Scientist: This site on a TldD/PmbA family protein from Actinomadura mixes arginines and acidic side chains with exposed backbone and small hydrophobic patches. How does a 69-residue minibinder satisfy such varied chemistry?

The target is: MPQPNDEAISHLTALAERLNDADLLVERAFGQRYPQLSIKNTNMRDGRGWELLSGAIGVVVDRGQSWFTWDDGDRISPTELVDVAAERVMRALTVSRPV

The starting binder is: MSLLEELLIYYEAFRRNIDSYYEDVARLEERPDASEEEVEAKEREAAAAAESMRRRFLRRMDERLREAA

Folding the sequences together gives this model.
């Protein structure tokens, strides 16, 4: 049976690969007790303005189902739906650009 | 950048991101093959996402204001 952290790291890696946006800096923090992605929006280069467009994403298992979650426990999507998770993360952490 | 400018940018991002979920609903409603059930499910998804983003927005706003105090 695979270790829970190994599965979480696999899911987070797949998500990180989908977060291919020039505005997002994605760091993989897999050496922690609970592996995470740490994400910042770097689009506007006023260093203070973009701390608010940041987040950390982990994986929890509940009743046999794995979920991507924000660091406050809010669920993003099942880990099987990586593209859905990526879209939701990008919508939460990116800024619509003027036309 | 002043604190006010920072918070306004964050508020605008929050508003635009919520709006994008409801734009998904509007696009689905425009399709001739979309059922009433599909539209209702998309609306529920948008509402759940908006609530999650609202909680996150308020938490981050509060944290930022406490840092400035």
């Amino acid at each position: 049976m695979p270790q829970p952290n190994d599965e979480a790291i696999s899911h987070l890696t797949a998500l990180a690969e989908r977060l291919n946006d020039a505005d997002l800096l994605v760091e993989r923090a897999f050496g922690q007790r609970y592996p995470q992605l740490s994400i910042k929006n770097t689009n506007m280069r006023d260093g203070r303005g973009w701390e608010l467009l940041s987040g950390a994403i982990g994986v929890v298992v509940d009743r046999g189902q794995s979920w991507f979650t924000w660091d406050d426990g809010d669920r993003i999507s099942p880990t099987e739906l990586v593209d859905v998770a990526a879209e939701r993360v990008m919508r939460a952490l990116t800024v619509s650009r003027p036309v | 950048m002043s604190l006010l400018e920072e918070l306004l940018i964050y508020y605008e991002a929050f508003r635009r991101n919520i709006d994008s979920y409801y734009e998904d609903v509007a696009r689905l409603e425009e399709r001739p093959d979309a059922s009433e059930e599909e539209v209702e499910a998309k609306e529920r998804e948008a509402a759940a996402a908006a609530e999650s983003m609202r909680r996150r927005f308020l938490r981050r706003m509060d944290e930022r204001l406490r840092e400035a105090a």

Colleague: The structures here are computed rather than measured, so every effect on binding is a prediction.

Scientist: Binder R60 hydrogen-bonds to target E51 and S54. Would R to K at position 60 disrupt binding?

Colleague: No, predicted binding looks undisturbed, and the starting design stays. Lysine loses the bond to E51 but keeps those to S54, which may suffice.

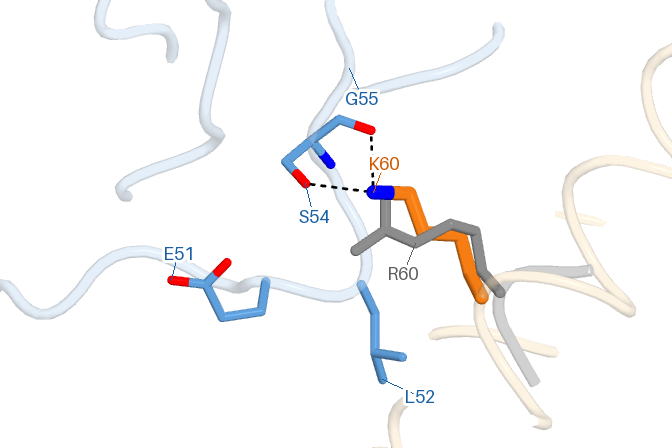
R to K at position 60 (old side chain gray, new orange), with target E51, L52 and S54 in blue. These views use one predicted model apiece and draw its polar contacts as dashes; the discussion ignores those that don't recur across predictions.

Scientist: Binder D24 and R55 form salt bridges with target R91 and D74, respectively. Do D to P at position 24 and R to V at position 55 weaken or strengthen binding?

Colleague: They weaken predicted binding, and no reliable complex emerges. Both remove a charge, and proline may distort the first helix, but their effects can't be separated.

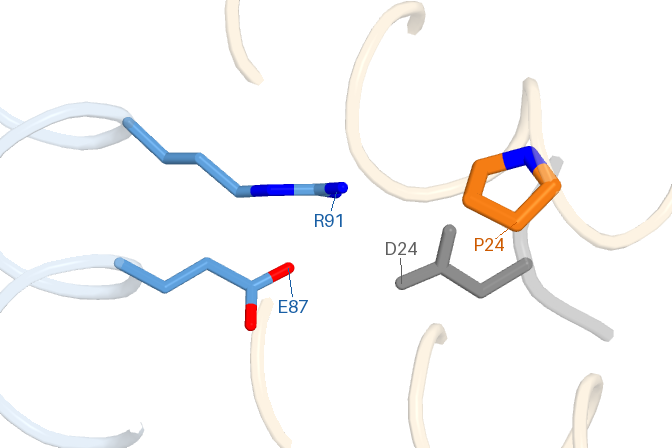
D to P at position 24, near target E87 and R91.

Scientist: Binder M53, in the second helix, only grazes target R91 and A92. Gain, loss or no change from M to L at position 53?

Colleague: A predicted gain, making this the best design so far. Leucine rests against A92, and binder S20 gains hydrogen bonds to R91, though some contacts elsewhere disappear. The branched side chain probably seats better.

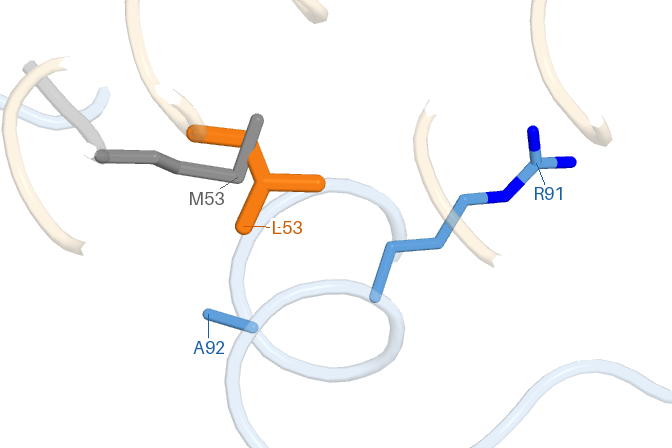
M to L at position 53, near target R91 and A92.

Scientist: Given those bonds to target R91, would you expect S to E at position 20 to loosen the hold?

Colleague: Yes, the modelled hold loosens. Glutamate forms a salt bridge with R91 instead, but binder N17 loses its bond to the backbone of target S96. The longer side chain may unsettle its neighbour.

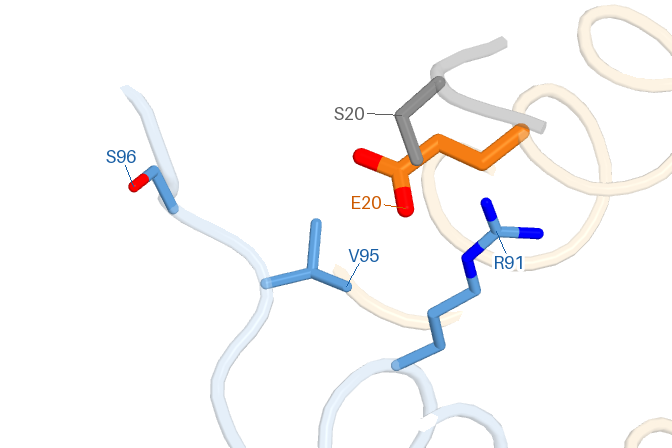
S to E at position 20, near target R91, V95 and S96.

Scientist: Binder S52 just brushes target R75. Would S to D at position 52 disrupt binding?

Colleague: No, computed binding is about the same, so serine stays. Aspartate hardly reaches target R88, suggesting a peripheral position.

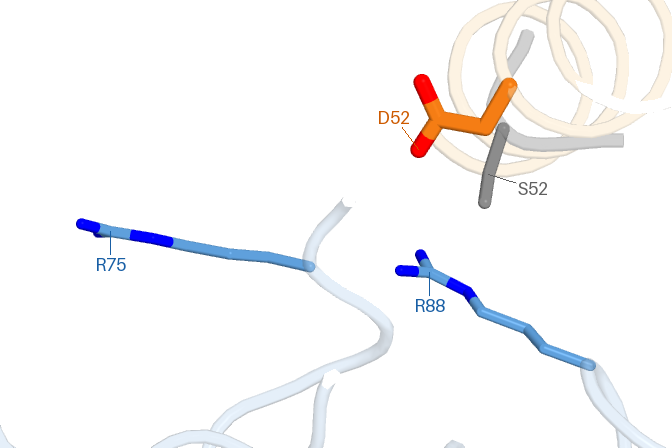
S to D at position 52, near target R75 and R88.

Scientist: Binder N17 hydrogen-bonds to the target backbone at R91, T94 and S96. Does N to L at position 17 weaken or strengthen binding?

Colleague: It greatly weakens predicted binding, leaving no dependable placement. Leucine's side chain cannot hydrogen-bond, so that backbone probably goes unsatisfied.

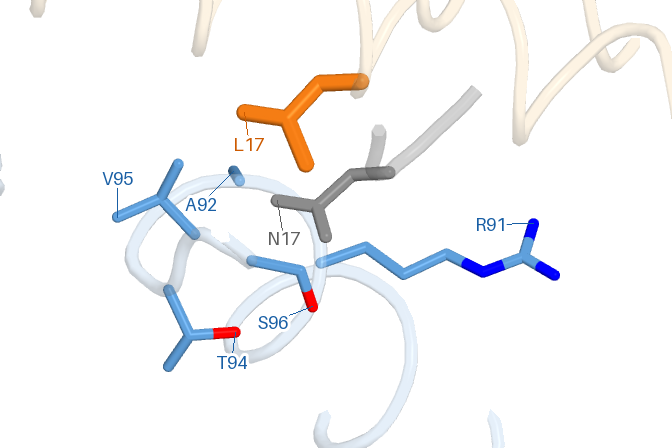
N to L at position 17, near target R91, T94 and S96.

Scientist: Binder E6 and Y10 lie against target L52, Y10 also meets target L53, and binder R27 skims target V99. Gain, loss or no change from E to S at position 6, Y to H at position 10 and R to A at position 27?

Colleague: A large predicted loss, with the binder's position uncertain. Smaller side chains may uncover the target's leucines, though no single mutation can be blamed.

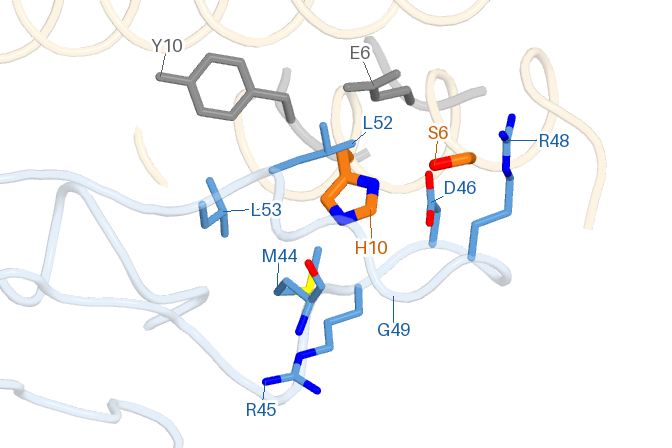
Y to H at position 10 and E to S at position 6, near target L52 and L53.

Scientist: Binder A49 scarcely meets target R88. Would you expect A to L at position 49 to loosen the hold?

Colleague: Yes, the predicted hold loosens sharply, and the mutant finds no convincing fit. There may be too little room for leucine.

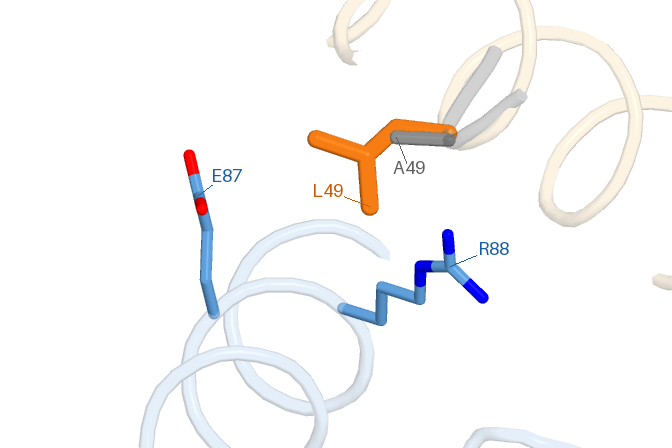
A to L at position 49, overlaid on the earlier design's pose, near target E87 and R88.

Scientist: Binder R56 lies against target W70 and bonds to the backbone of target S54. Would R to N at position 56, with A to E at position 49, disrupt binding?

Colleague: Yes, modelled binding is badly disrupted, with no trustworthy arrangement. Asparagine may fall short of arginine's partners, or glutamate may crowd the interface.

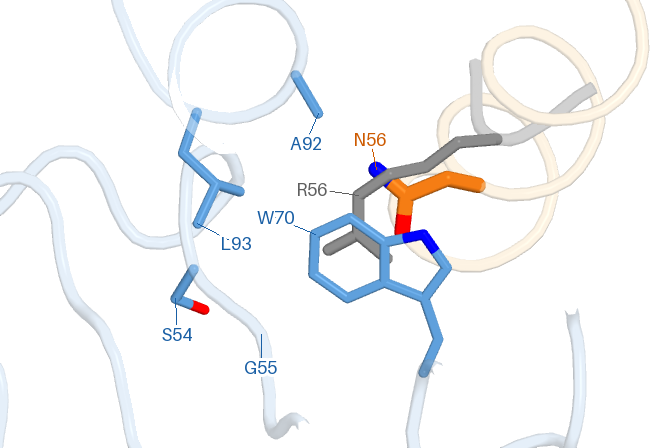
R to N at position 56, near target S54 and W70.

Scientist: In the best design so far, R60 touches target L52 and bonds to the backbone of target E51. Does R to K at position 60 weaken or strengthen binding here?

Colleague: It strengthens predicted binding and is kept. Lysine retains those contacts and adds a bond to the backbone of target S54. Since it was neutral earlier, its benefit seems to depend on the binder's L53.

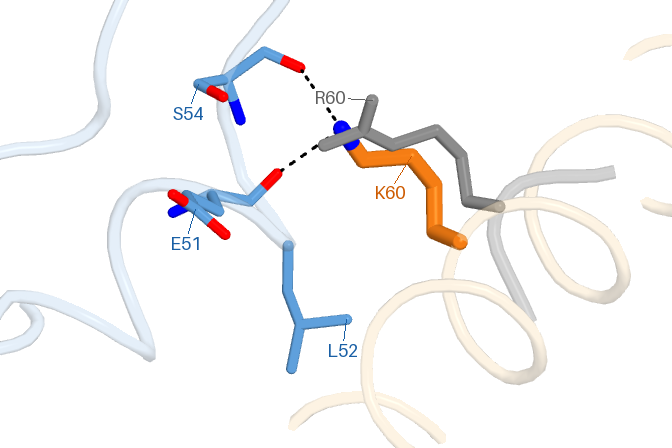
R to K at position 60, near target E51, L52 and S54.

Scientist: Binder R59 pairs with target D72, binder E67 with target R48, and binder M61 has no lasting partner. Gain, loss or no change from R to Y at position 59, M to T at position 61 and E to R at position 67?

Colleague: A computed gain, and all three carry forward. Y59 leans on D72, R67 forms a salt bridge with target E51, and T61 stays unengaged. Binder R56 also pairs with target D71. Better charge matching may help, but the credit belongs to the set.

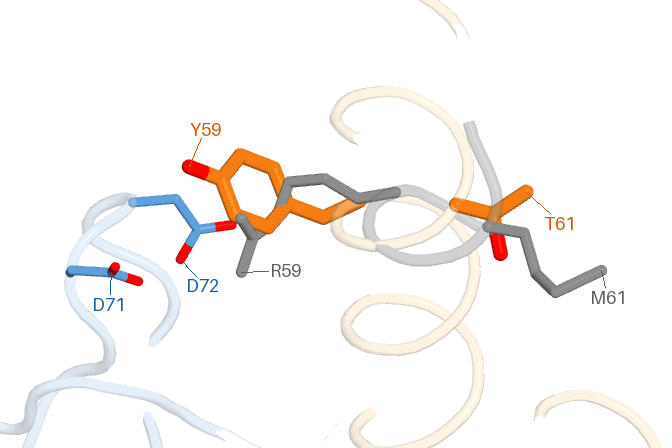
R to Y at position 59 and M to T at position 61, with target D71 and D72.

Scientist: Binder Y10 covers target L52 and L53, and binder A49 now rests on target R88. Would Y to E at position 10 and A to G at position 49 loosen the hold?

Colleague: Yes, it's expected to loosen. E10 keeps L52 and bonds to the backbone of target E51, but leaves target L53, while G49 loses R88. Lost packing plausibly outweighs the new bond.

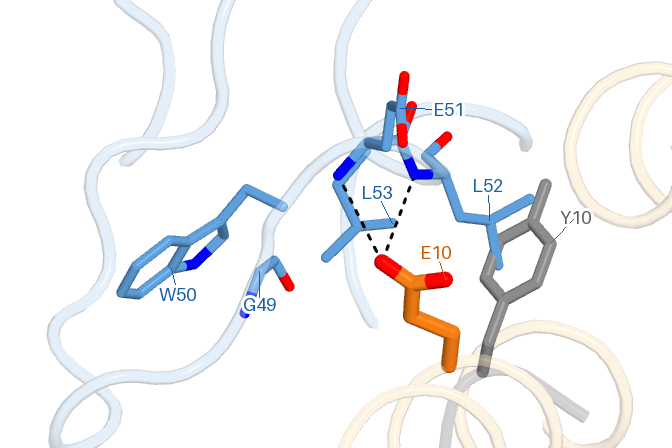
Y to E at position 10, near target E51, L52 and L53.

Scientist: Binder E6 and R64 touch target L52, while binder N17 holds the target backbone. Would E to Y at position 6, N to Q at position 17 and R to M at position 64 disrupt binding?

Colleague: Yes, severely in the prediction, which gives no credible complex. Glutamine may be too long for asparagine's bonds, though the other mutations could contribute.

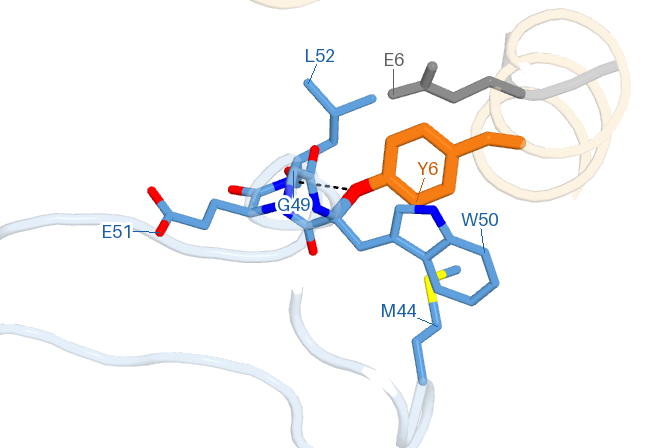
E to Y at position 6, near target M44, W50 and L52.

Scientist: Binder L53 sits on target A92, binder R56 engages target S54, W70 and D71, and binder R64 meets target L52. Do L to P at position 53, R to P at position 56 and R to K at position 64 weaken or strengthen binding?

Colleague: They weaken computed binding drastically, leaving the docking unresolved. The prolines probably break the second helix.

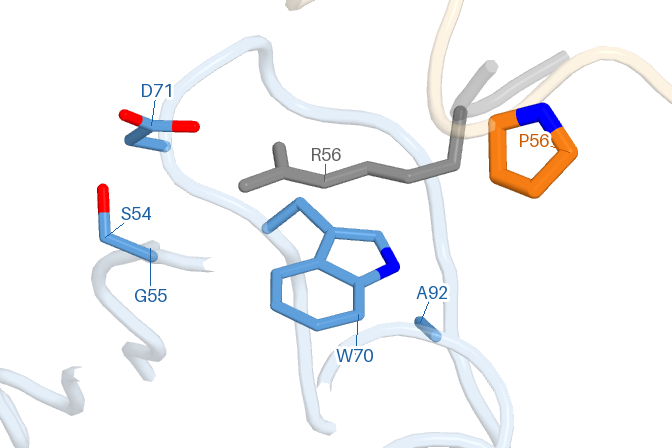
R to P at position 56, overlaid on the earlier design's pose, near target S54, W70 and D71.

Scientist: With binder A49 resting on target R88, is it gain, loss or no change from A to L at position 49?

Colleague: A large predicted loss. Leucine still touches R88, but binder N17 and S20 lose some contact with target R91, suggesting that the bulk shifts the first helix.

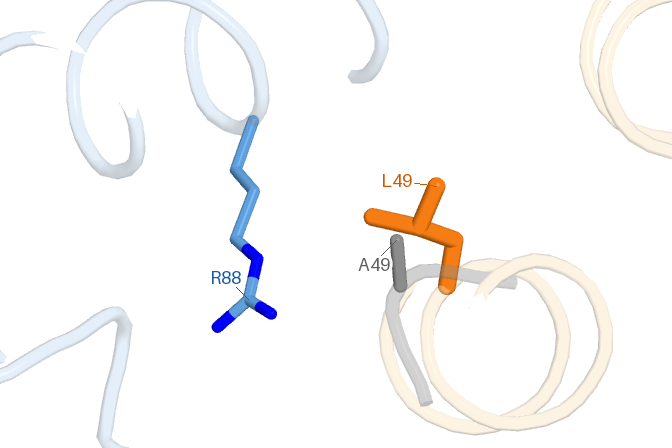
A to L at position 49, near target R88.

Scientist: Binder Y21 lies along target R91. Would you expect Y to R at position 21 to loosen the hold?

Colleague: Yes, the modelled hold is far looser, with no settled orientation. Repulsion from R91 is a likely cause.

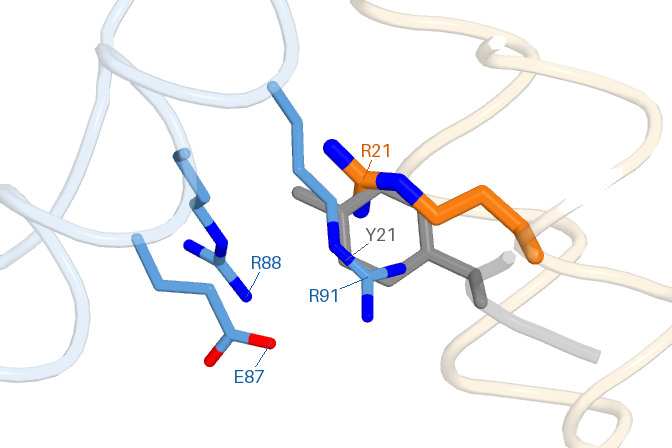
Y to R at position 21, near target E87, R88 and R91.

Scientist: Binder A48 only grazes target R88. Would A to E at position 48, with Y to I at position 21 beside target R91, disrupt binding?

Colleague: No, they enhance predicted binding, and both are kept. E48 forms a salt bridge with R88, while binder I21 and L53 press against R91. Charge pairing, snugger packing or both could explain it.

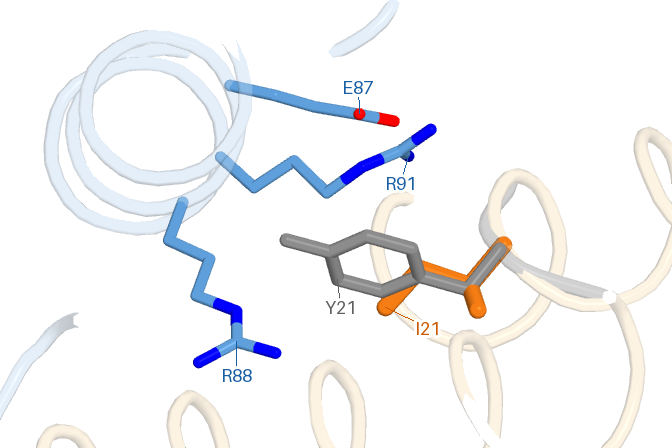
Y to I at position 21, near target E87, R88 and R91.

Scientist: Binder A49 now just skims target R88. Does A to L at position 49 weaken or strengthen binding in this setting?

Colleague: It weakens predicted binding. Leucine touches target E87, R88 and R91, so contacts alone don't explain the loss, though crowding might.

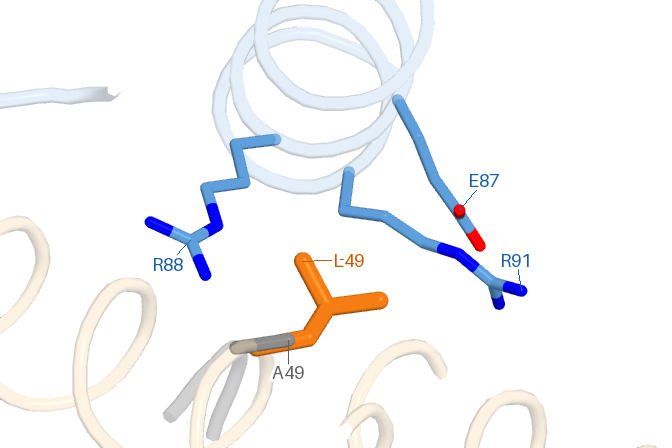
A to L at position 49, near target E87, R88 and R91.

Scientist: Which design is best overall?

Colleague: The one carrying I21, E48, L53, Y59, K60, T61 and R67. It is predicted to bind far better than the start, with a confidently modelled interface.

Its sequence is: MSLLEELLIYYEAFRRNIDSIYEDVARLEERPDASEEEVEAKEREAAEAAESLRRRFLYKTDERLRRAA

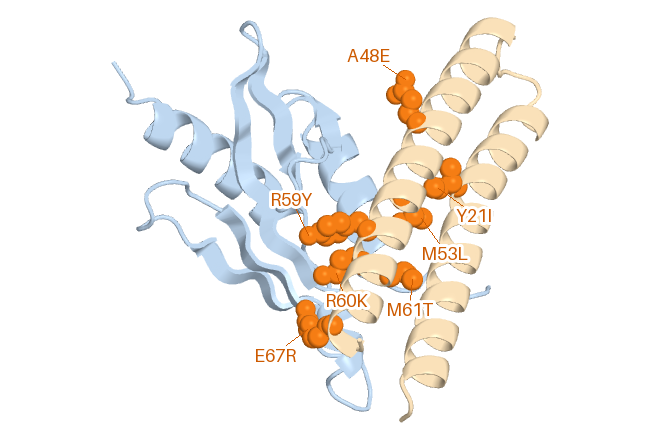
The final complex, with the target pale blue, the binder pale orange and mutated side chains as orange spheres.

Scientist: So what does this target want from a binder?

Colleague: On the binder's first helix, the predictions favor asparagine at 17 to bond with the target backbone, and a small polar S20, hydrophobic I21 and acidic D24 around target R91. Binder Y10 covers target L52 and L53.

On the second helix, they favor leucine at 53 against target A92 and, alongside it, lysine at 60 for the backbone near target E51. Binder E48 complements target R88, and binder R55, R56 and R67 pair with target D74, D71 and E51. Support for those charges, and for Y10, I21 and D24, comes largely from contacts and combined mutations.

The predictions disfavor leucine at binder positions 17 and 49, glutamate at 20, arginine at 21 and, probably, prolines within either helix.